Engineer: A loop phenylalanine flanked by methionines marks this site on HypA, the hydrogenase maturation nickel metallochaperone.

The target sequence is: MHDGCAGSFENGQQVVDKIRMMGFAEQLMPMPLEIECHGCKETFTMEEFEGHCPKCDMVHGVTPCHAFDPNNIMAAGIGY

The starting minibinder, 92 residues long, is: STKMTIVQRAFRELVLRHRKHIAAVAAGASRAEKRAMARDVERLLDDLIRELRRARARMKRPDVSPETFEEQPDWMRGMTEGFIRHIMRMNQ

Folding the sequences together gives this model.
Amino acid sequence: MHDGCAGSFENGQQVVDKIRMMGFAEQLMPMPLEIECHGCKETFTMEEFEGHCPKCDMVHGVTPCHAFDPNNIMAAGIGY
Amino acid sequence: STKMTIVQRAFRELVLRHRKHIAAVAAGASRAEKRAMARDVERLLDDLIRELRRARARMKRPDVSPETFEEQPDWMRGMTEGFIRHIMRMNQ
Repeated sequence: MHDGCAGSFENGQQVVDKIRMMGFAEQLMPMPLEIECHGCKETFTMEEFEGHCPKCDMVHGVTPCHAFDPNNIMAAGIGY
Repeated sequence: STKMTIVQRAFRELVLRHRKHIAAVAAGASRAEKRAMARDVERLLDDLIRELRRARARMKRPDVSPETFEEQPDWMRGMTEGFIRHIMRMNQ
């Protein structure tokens, strides 16, 4: 049973929209997460719940309850 | 934004202390130092839980706008549960 944070998201745009609306996009995550960009595969570190690839500007996001596993990070699109 | 809620401030304080704990463990902190930092993180987590409880009570008041607060306590609850699991793994 989901309790709000685990809500069903179809794509990364929904994730990024949600964290922006709630005011969490610029908040620090409990731990920095190192990921490969979903577009260009550049390795970069996300510090906040919304992160932008430094090479191609692909926008990534993750909700607070999923922010302990980099595999939960979803891409929203370049320049989103 | 420049304006943070009480819950957001408690969350930020917890995150900053948690990040210090992670860094200290990686740097080879002594057993005593790790225990002290874990206690500090646990105390800040208790503070966050207390603020989440207060925020939930405020959302039941008729003067609270439904569009601004309905999901924040639930997000923080899920975050808190994930945080507890992660802290417990680190303290094994």

How do they meet?

Analyst: All structures and outcomes here are computed predictions, not measurements. That phenylalanine, target Phe24, touches Phe11 on the binder's first helix and Trp75 on its third. The first helix also follows the target loop around Pro30, while the third reaches target Lys18, Pro64 and Phe68. Each candidate mutates the binder and is compared with the parent sequence, the best design so far.

Engineer: Is Arg19→Lys/His86→Met a gain, a loss or neutral for binding?

Analyst: A large predicted loss. In the parent, Arg19 forms a salt bridge with target Glu47 and hydrogen bonds to the backbone of Met29 and Glu47, while His86 rests against target Met31 and Phe68. The candidate cannot be placed reliably, so its contacts are unknown and neither mutation can be singled out.

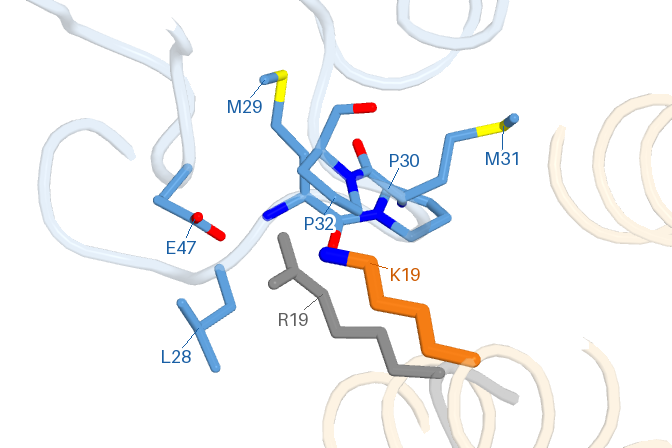
Arg19→Lys overlaid on the earlier pose near target Met29 and Glu47, with the old side chain gray, the new one orange and target residues blue. Dashes in these pictures mark polar contacts in a single prediction; the text follows the consensus of the predictions, so the two can differ.

Engineer: Is binding impaired by Val15→Ile/Ile22→Leu?

Analyst: Yes, it is predicted to be impaired. On the first helix, Val15 sits against target Leu28, Met29 and Pro30, and Ile22 grazes Pro30 and Met31. Both replacements remain hydrophobic, so shape may matter, but there is no dependable pose to confirm it.

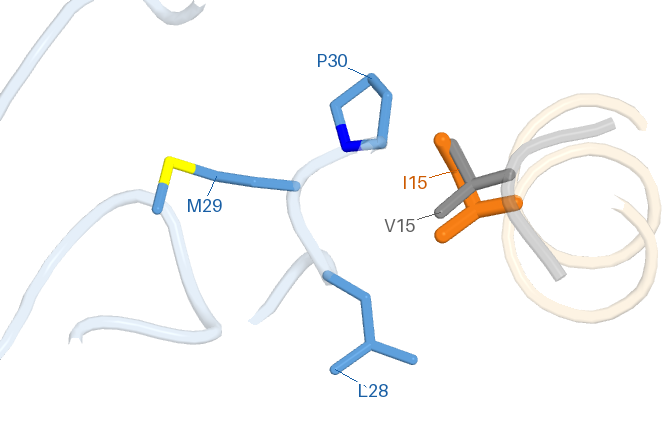
Val15→Ile beside target Leu28, Met29 and Pro30.

Engineer: Is binding lower or higher after Pro73→Leu/Trp75→Met?

Analyst: Higher in the prediction, and this becomes the parent sequence. Met75 keeps tryptophan's contacts with target Met22, Phe24 and Pro64 and adds Cys5 and Lys18, perhaps because it is more flexible. Position 73 has no lasting target contact either way, but removing proline could steady the third helix, so either mutation may contribute.

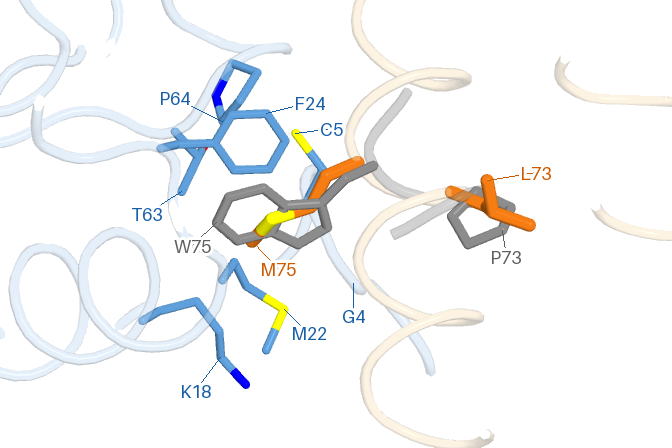
Trp75→Met and Pro73→Leu with target Cys5, Lys18, Met22, Phe24 and Pro64.

Engineer: If the binder carried Ile22→Val/Glu71→Arg, would binding get stronger?

Analyst: No, it is expected to weaken sharply. Ile22 touches target Met31, and Glu71, on the third helix, forms a salt bridge with target Lys18. Arginine would put like charges together, a plausible cause, although valine also shortens position 22 and no reliable pose emerges.

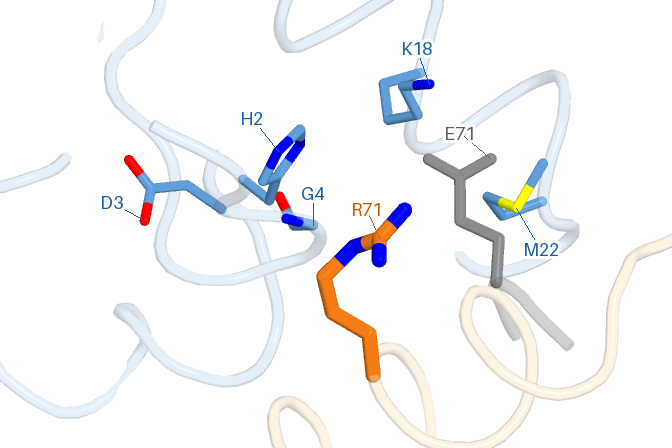
Glu71→Arg overlaid on the earlier pose near target Lys18 and Met22.

Engineer: How would you label Arg19→Asn/Phe83→Tyr: gain, loss or neutral?

Analyst: A large computed loss. Asparagine cannot reproduce Arg19's salt bridge to target Glu47, and tyrosine adds a hydroxyl where the third helix's Phe83 meets nonpolar target Pro30 and Phe68. Either might hurt, but the candidate's placement is too uncertain to tell.

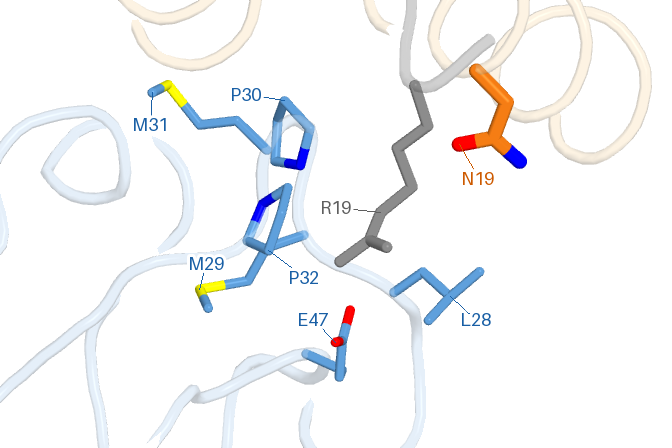
Arg19→Asn overlaid on the earlier pose near target Leu28, Met29 and Glu47.

Engineer: Does Arg19→Met/Glu81→Arg impair binding?

Analyst: Not at all; predicted binding is greatly enhanced, and both mutations carry forward. Met19 gives up arginine's polar bonds and lies against target Pro30. On the third helix, Glu81 has no stable partner, whereas Arg81 forms a salt bridge with target Asp3. Binder Gln8 also gains hydrogen bonds to target Gly23 and Gln27. The new charge pair is a likely contributor, though it is not isolated here.

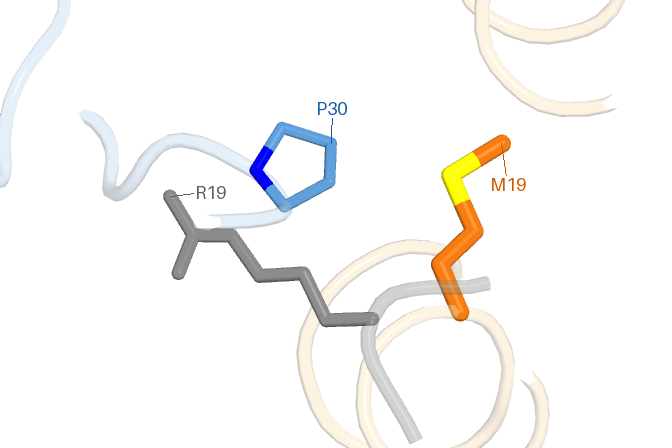
Arg19→Met beside target Pro30, with the old binder overlaid on the new pose.

Engineer: Does binding end up lower or higher with Arg12→Lys/Met75→Gln?

Analyst: Neither; it is predicted to be essentially the same, so the parent stays. Either residue at 12 only brushes target Gln27. Gln75 trades contact with target Cys5 and Lys18 for a hydrogen bond to the Cys65 backbone, while binder Arg81 loses its salt bridge. These changes may offset one another.

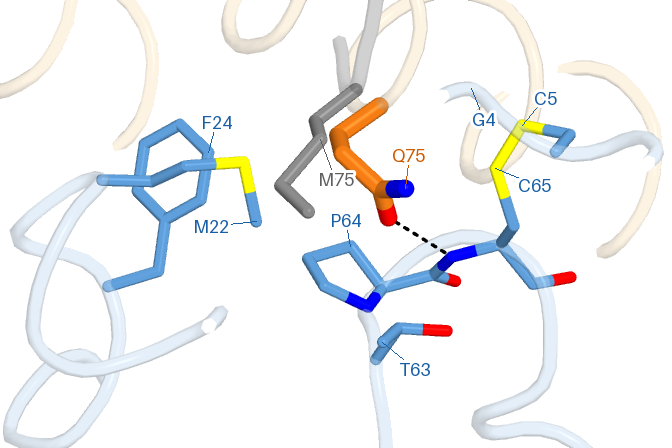
Met75→Gln among target Met22, Phe24, Pro64 and Cys65.

Engineer: Would Met75→Gln/Arg81→Glu make binding stronger?

Analyst: No, modelled binding weakens greatly. Gln75 now touches only target Phe24 and Pro64, and Glu81 loses the pairing with target Asp3. Since the previous candidate tolerates Gln75, suspicion falls on placing an acid near that aspartate.

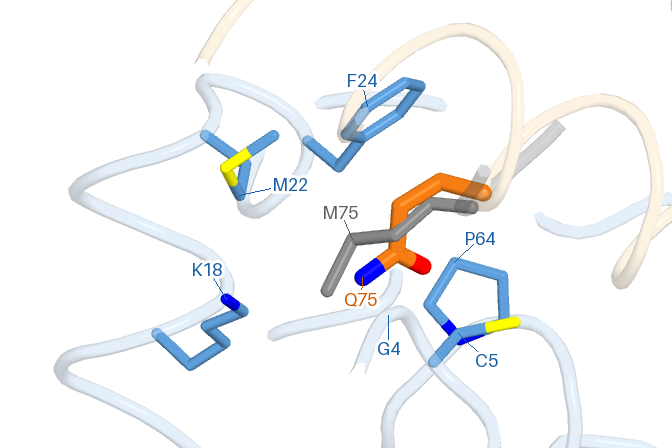
Met75→Gln with target Lys18, Met22, Phe24 and Pro64.

Engineer: Gain, loss or neutral for Ala27→Lys/Thr68→Met?

Analyst: A predicted loss. Position 27, on the first helix, makes no persistent target contact in either form. On the third, Met68 leans on target Met22, which threonine only skims. The contacts do not explain the decline.

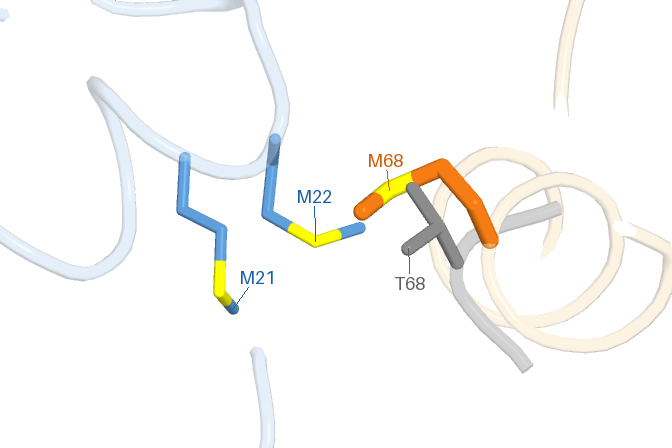
Thr68→Met beside target Met21 and Met22.

Engineer: Is binding harmed by Gly82→Ser/His86→Tyr?

Analyst: No, it is preserved in the prediction, and the parent stays. Ser82 fills out glycine's faint contacts with target Cys65 and Phe68 and hydrogen bonds to the Cys65 backbone. Tyr86 meets target Met31 and Phe68 as histidine does, suggesting that either ring suits this part of the third helix.

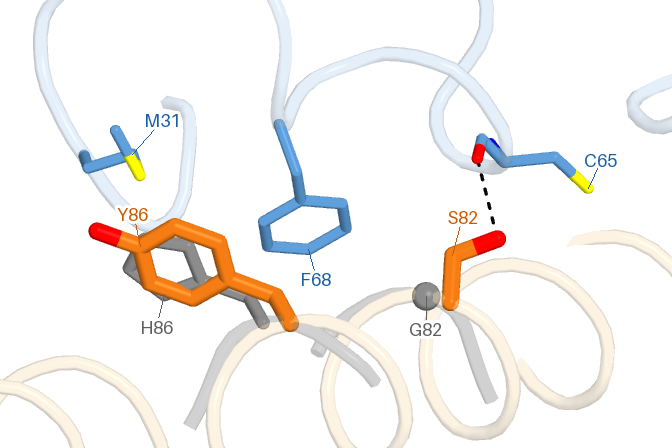
His86→Tyr and Gly82→Ser with target Met31, Cys65 and Phe68.

Engineer: After Phe11→Lys/Gln72→Lys, is binding lower or higher?

Analyst: Much lower, as computed. Phe11 nestles among target Phe24, Gln27, Phe49 and Pro64; Lys11 holds none of them, and binder Gln8 loses its hydrogen bonds. Lys72, on the third helix, keeps glutamine's bond to the target Met22 backbone but loses Phe24. Swapping a ring for a charge in a largely hydrophobic patch is probably the greater cost.

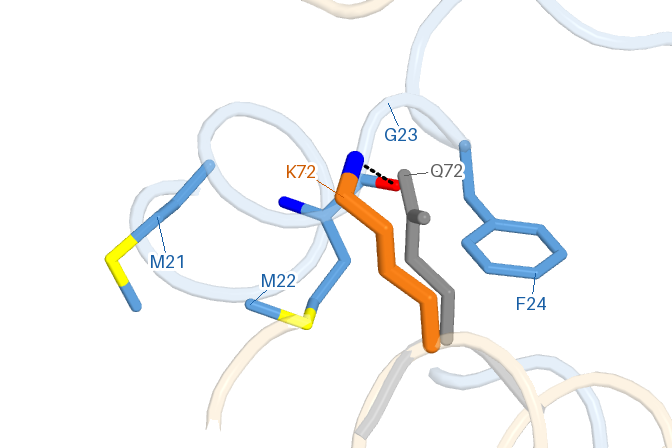
Gln72→Lys near target Met22, Gly23 and Phe24.

Engineer: With Arg53→Lys/Arg81→Glu, would the binder hold more strongly?

Analyst: No, its predicted hold is far weaker. Position 53, on the second helix, engages the target with neither side chain, while Glu81 again forfeits the salt bridge to target Asp3. The same result with a different accompanying mutation strengthens the case against glutamate here.

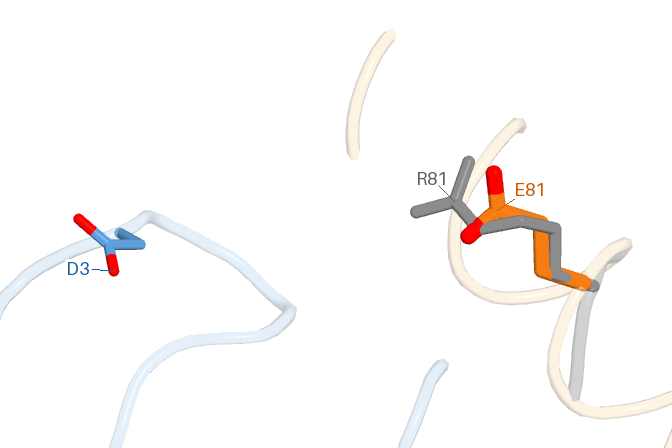
Arg81→Glu with target Asp3.

Engineer: Does Gly78→Ser/Arg81→Lys count as gain, loss or neutral?

Analyst: A loss in modelled binding. Ser78, on the third helix, sits more fully against target Cys5 and Cys65 than glycine does, but Lys81 fails to keep target Asp3. Positive charge alone may not replace arginine's reach and broad guanidinium group, though serine could also be responsible.

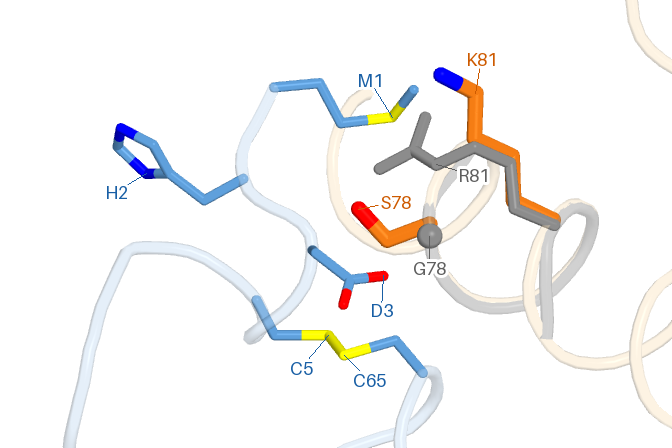
Gly78→Ser and Arg81→Lys with target Asp3, Cys5 and Cys65.

Engineer: Is binding impaired by Met19→Arg/Met75→Gln?

Analyst: No, it is predicted to be enhanced, and this becomes the parent sequence. Arg19 keeps target Pro30 and regains the hydrogen bond to the Met29 backbone. Gln75 gives up target Cys5, Lys18 and Phe24, retains Met22 and Pro64, and bonds to the Cys65 backbone. Both polar groups may help by satisfying exposed loop backbone, but their shares cannot be separated.

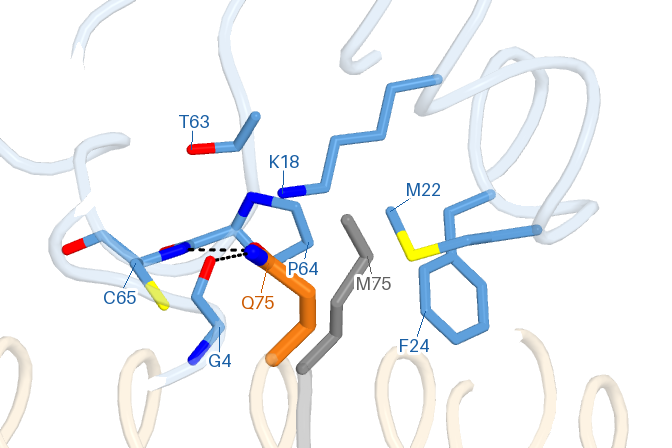
Met75→Gln with target Met22, Pro64 and Cys65.

Engineer: Is binding lower or higher with Gln75→Trp/Met79→Gln?

Analyst: Far lower by prediction, and the binder shifts. Trp75 touches more of the target but loses the Cys65 bond. A helical turn away, Met79 spans target Pro30, Pro64 and Phe68, whereas Gln79 keeps only Pro64. The starting design accommodates tryptophan, so polarity at 79 is a reasonable suspect, although bulk at 75 may add to the cost.

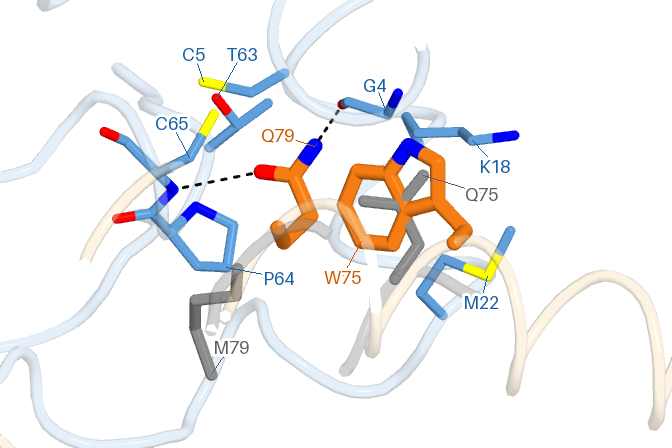
Gln75→Trp and Met79→Gln near target Met22, Pro64 and Cys65, with the old binder overlaid on the new pose.

Engineer: If the binder carried Val15→Trp/Gly78→Leu, would binding strengthen?

Analyst: No, it is expected to weaken greatly. Trp15 adds target Met29 to valine's Leu28 and Pro30, and Leu78 merely grazes target Asp3 and Cys5. The binder moves, taking its Val7 and Phe11 off target Phe24. The larger side chains may not fit the parent's arrangement.

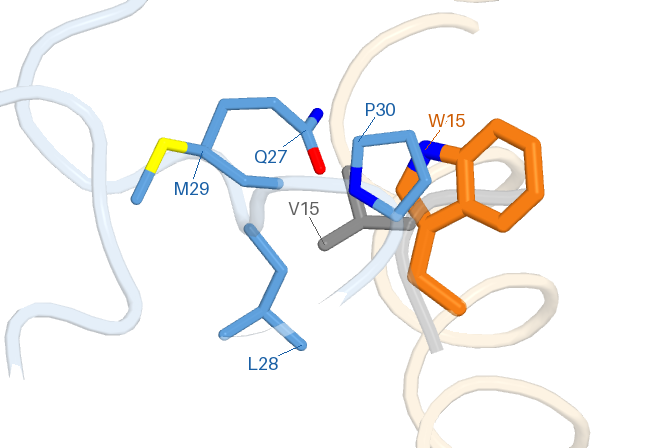
Val15→Trp near target Leu28, Met29 and Pro30, with the old binder overlaid on the new pose.

Engineer: Which label fits Gln8→Ile/Arg19→Val: gain, loss or neutral?

Analyst: A large predicted loss. Ile8 loses the hydrogen bonds to target Gly23 and Gln27, and Val19 keeps target Pro30 without the Met29 bond. Again the binder shifts and its Val7 and Phe11 leave target Phe24, suggesting that the polar contacts help align the first helix.

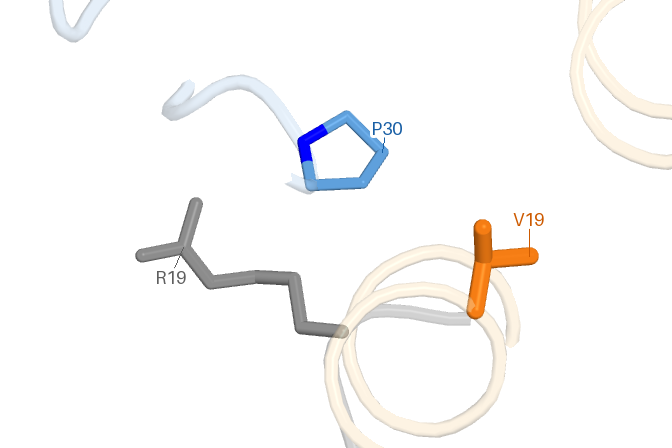
Arg19→Val beside target Pro30, with the old binder overlaid on the new pose.

Engineer: Does binding suffer with Arg19→Tyr/Met79→Ile?

Analyst: Yes, severely, in the prediction. Tyr19 touches target Pro30 but lacks the Met29 bond. In a shifted pose, Ile79 leaves target Phe68 for Phe24 and Phe49, both of which binder Phe11 loses. Branched isoleucine may displace that ring, though tyrosine could also drive the movement.

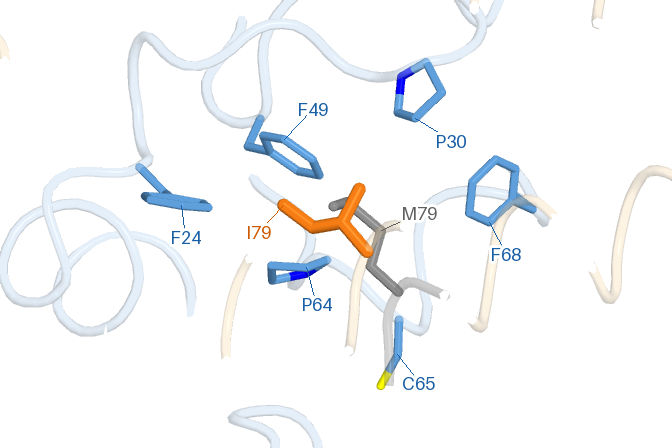
Met79→Ile among target Phe24, Pro30, Phe49, Pro64 and Phe68.

Engineer: Which design comes out best overall?

Analyst: The Met19→Arg/Met75→Gln candidate, which has a confidently modelled interface and is predicted to bind far better than the start. With Arg19 restored, its net mutations are Pro73→Leu/Trp75→Gln/Glu81→Arg.

Its sequence is: STKMTIVQRAFRELVLRHRKHIAAVAAGASRAEKRAMARDVERLLDDLIRELRRARARMKRPDVSPETFEEQLDQMRGMTRGFIRHIMRMNQ

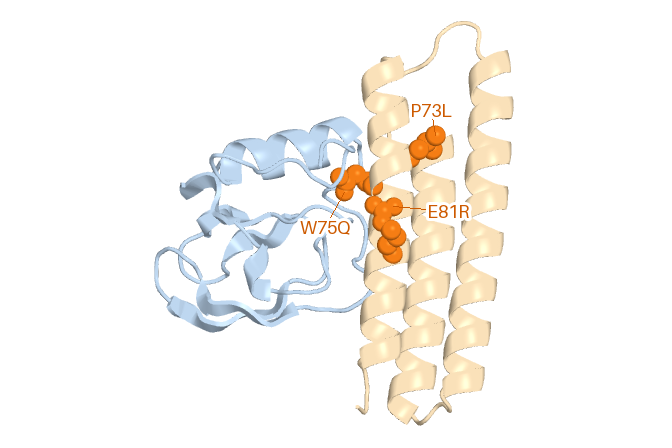
The whole final complex, with the target pale blue, the binder pale orange and side chains that differ from the start as orange spheres.

Engineer: What does this target want from a binder?

Analyst: The predictions favor a hydrophobic center, with binder Phe11 against target Phe24 and Phe49, a compact Val15 against Leu28 and Pro30, a flexible Met79 across Pro30, Pro64 and Phe68, and rings at binder positions 83 and 86 beside Phe68. Around it they favor hydrogen bonds to the target backbone, from Gln8 to Gly23, Arg19 to Met29, Gln72 to Met22 and Gln75 to Cys65, although methionine is workable at 19 and 75. They also favor Glu71 opposite target Lys18 and arginine at 81, even though its bridge to target Asp3 is not a steady feature of the final interface.

Because the mutations come in pairs, the warnings are inferences: in the binder, avoid charge at 11, a positive residue at 71, an acid at 81, bulk at 15 and 78, and polar or branched replacements at 79.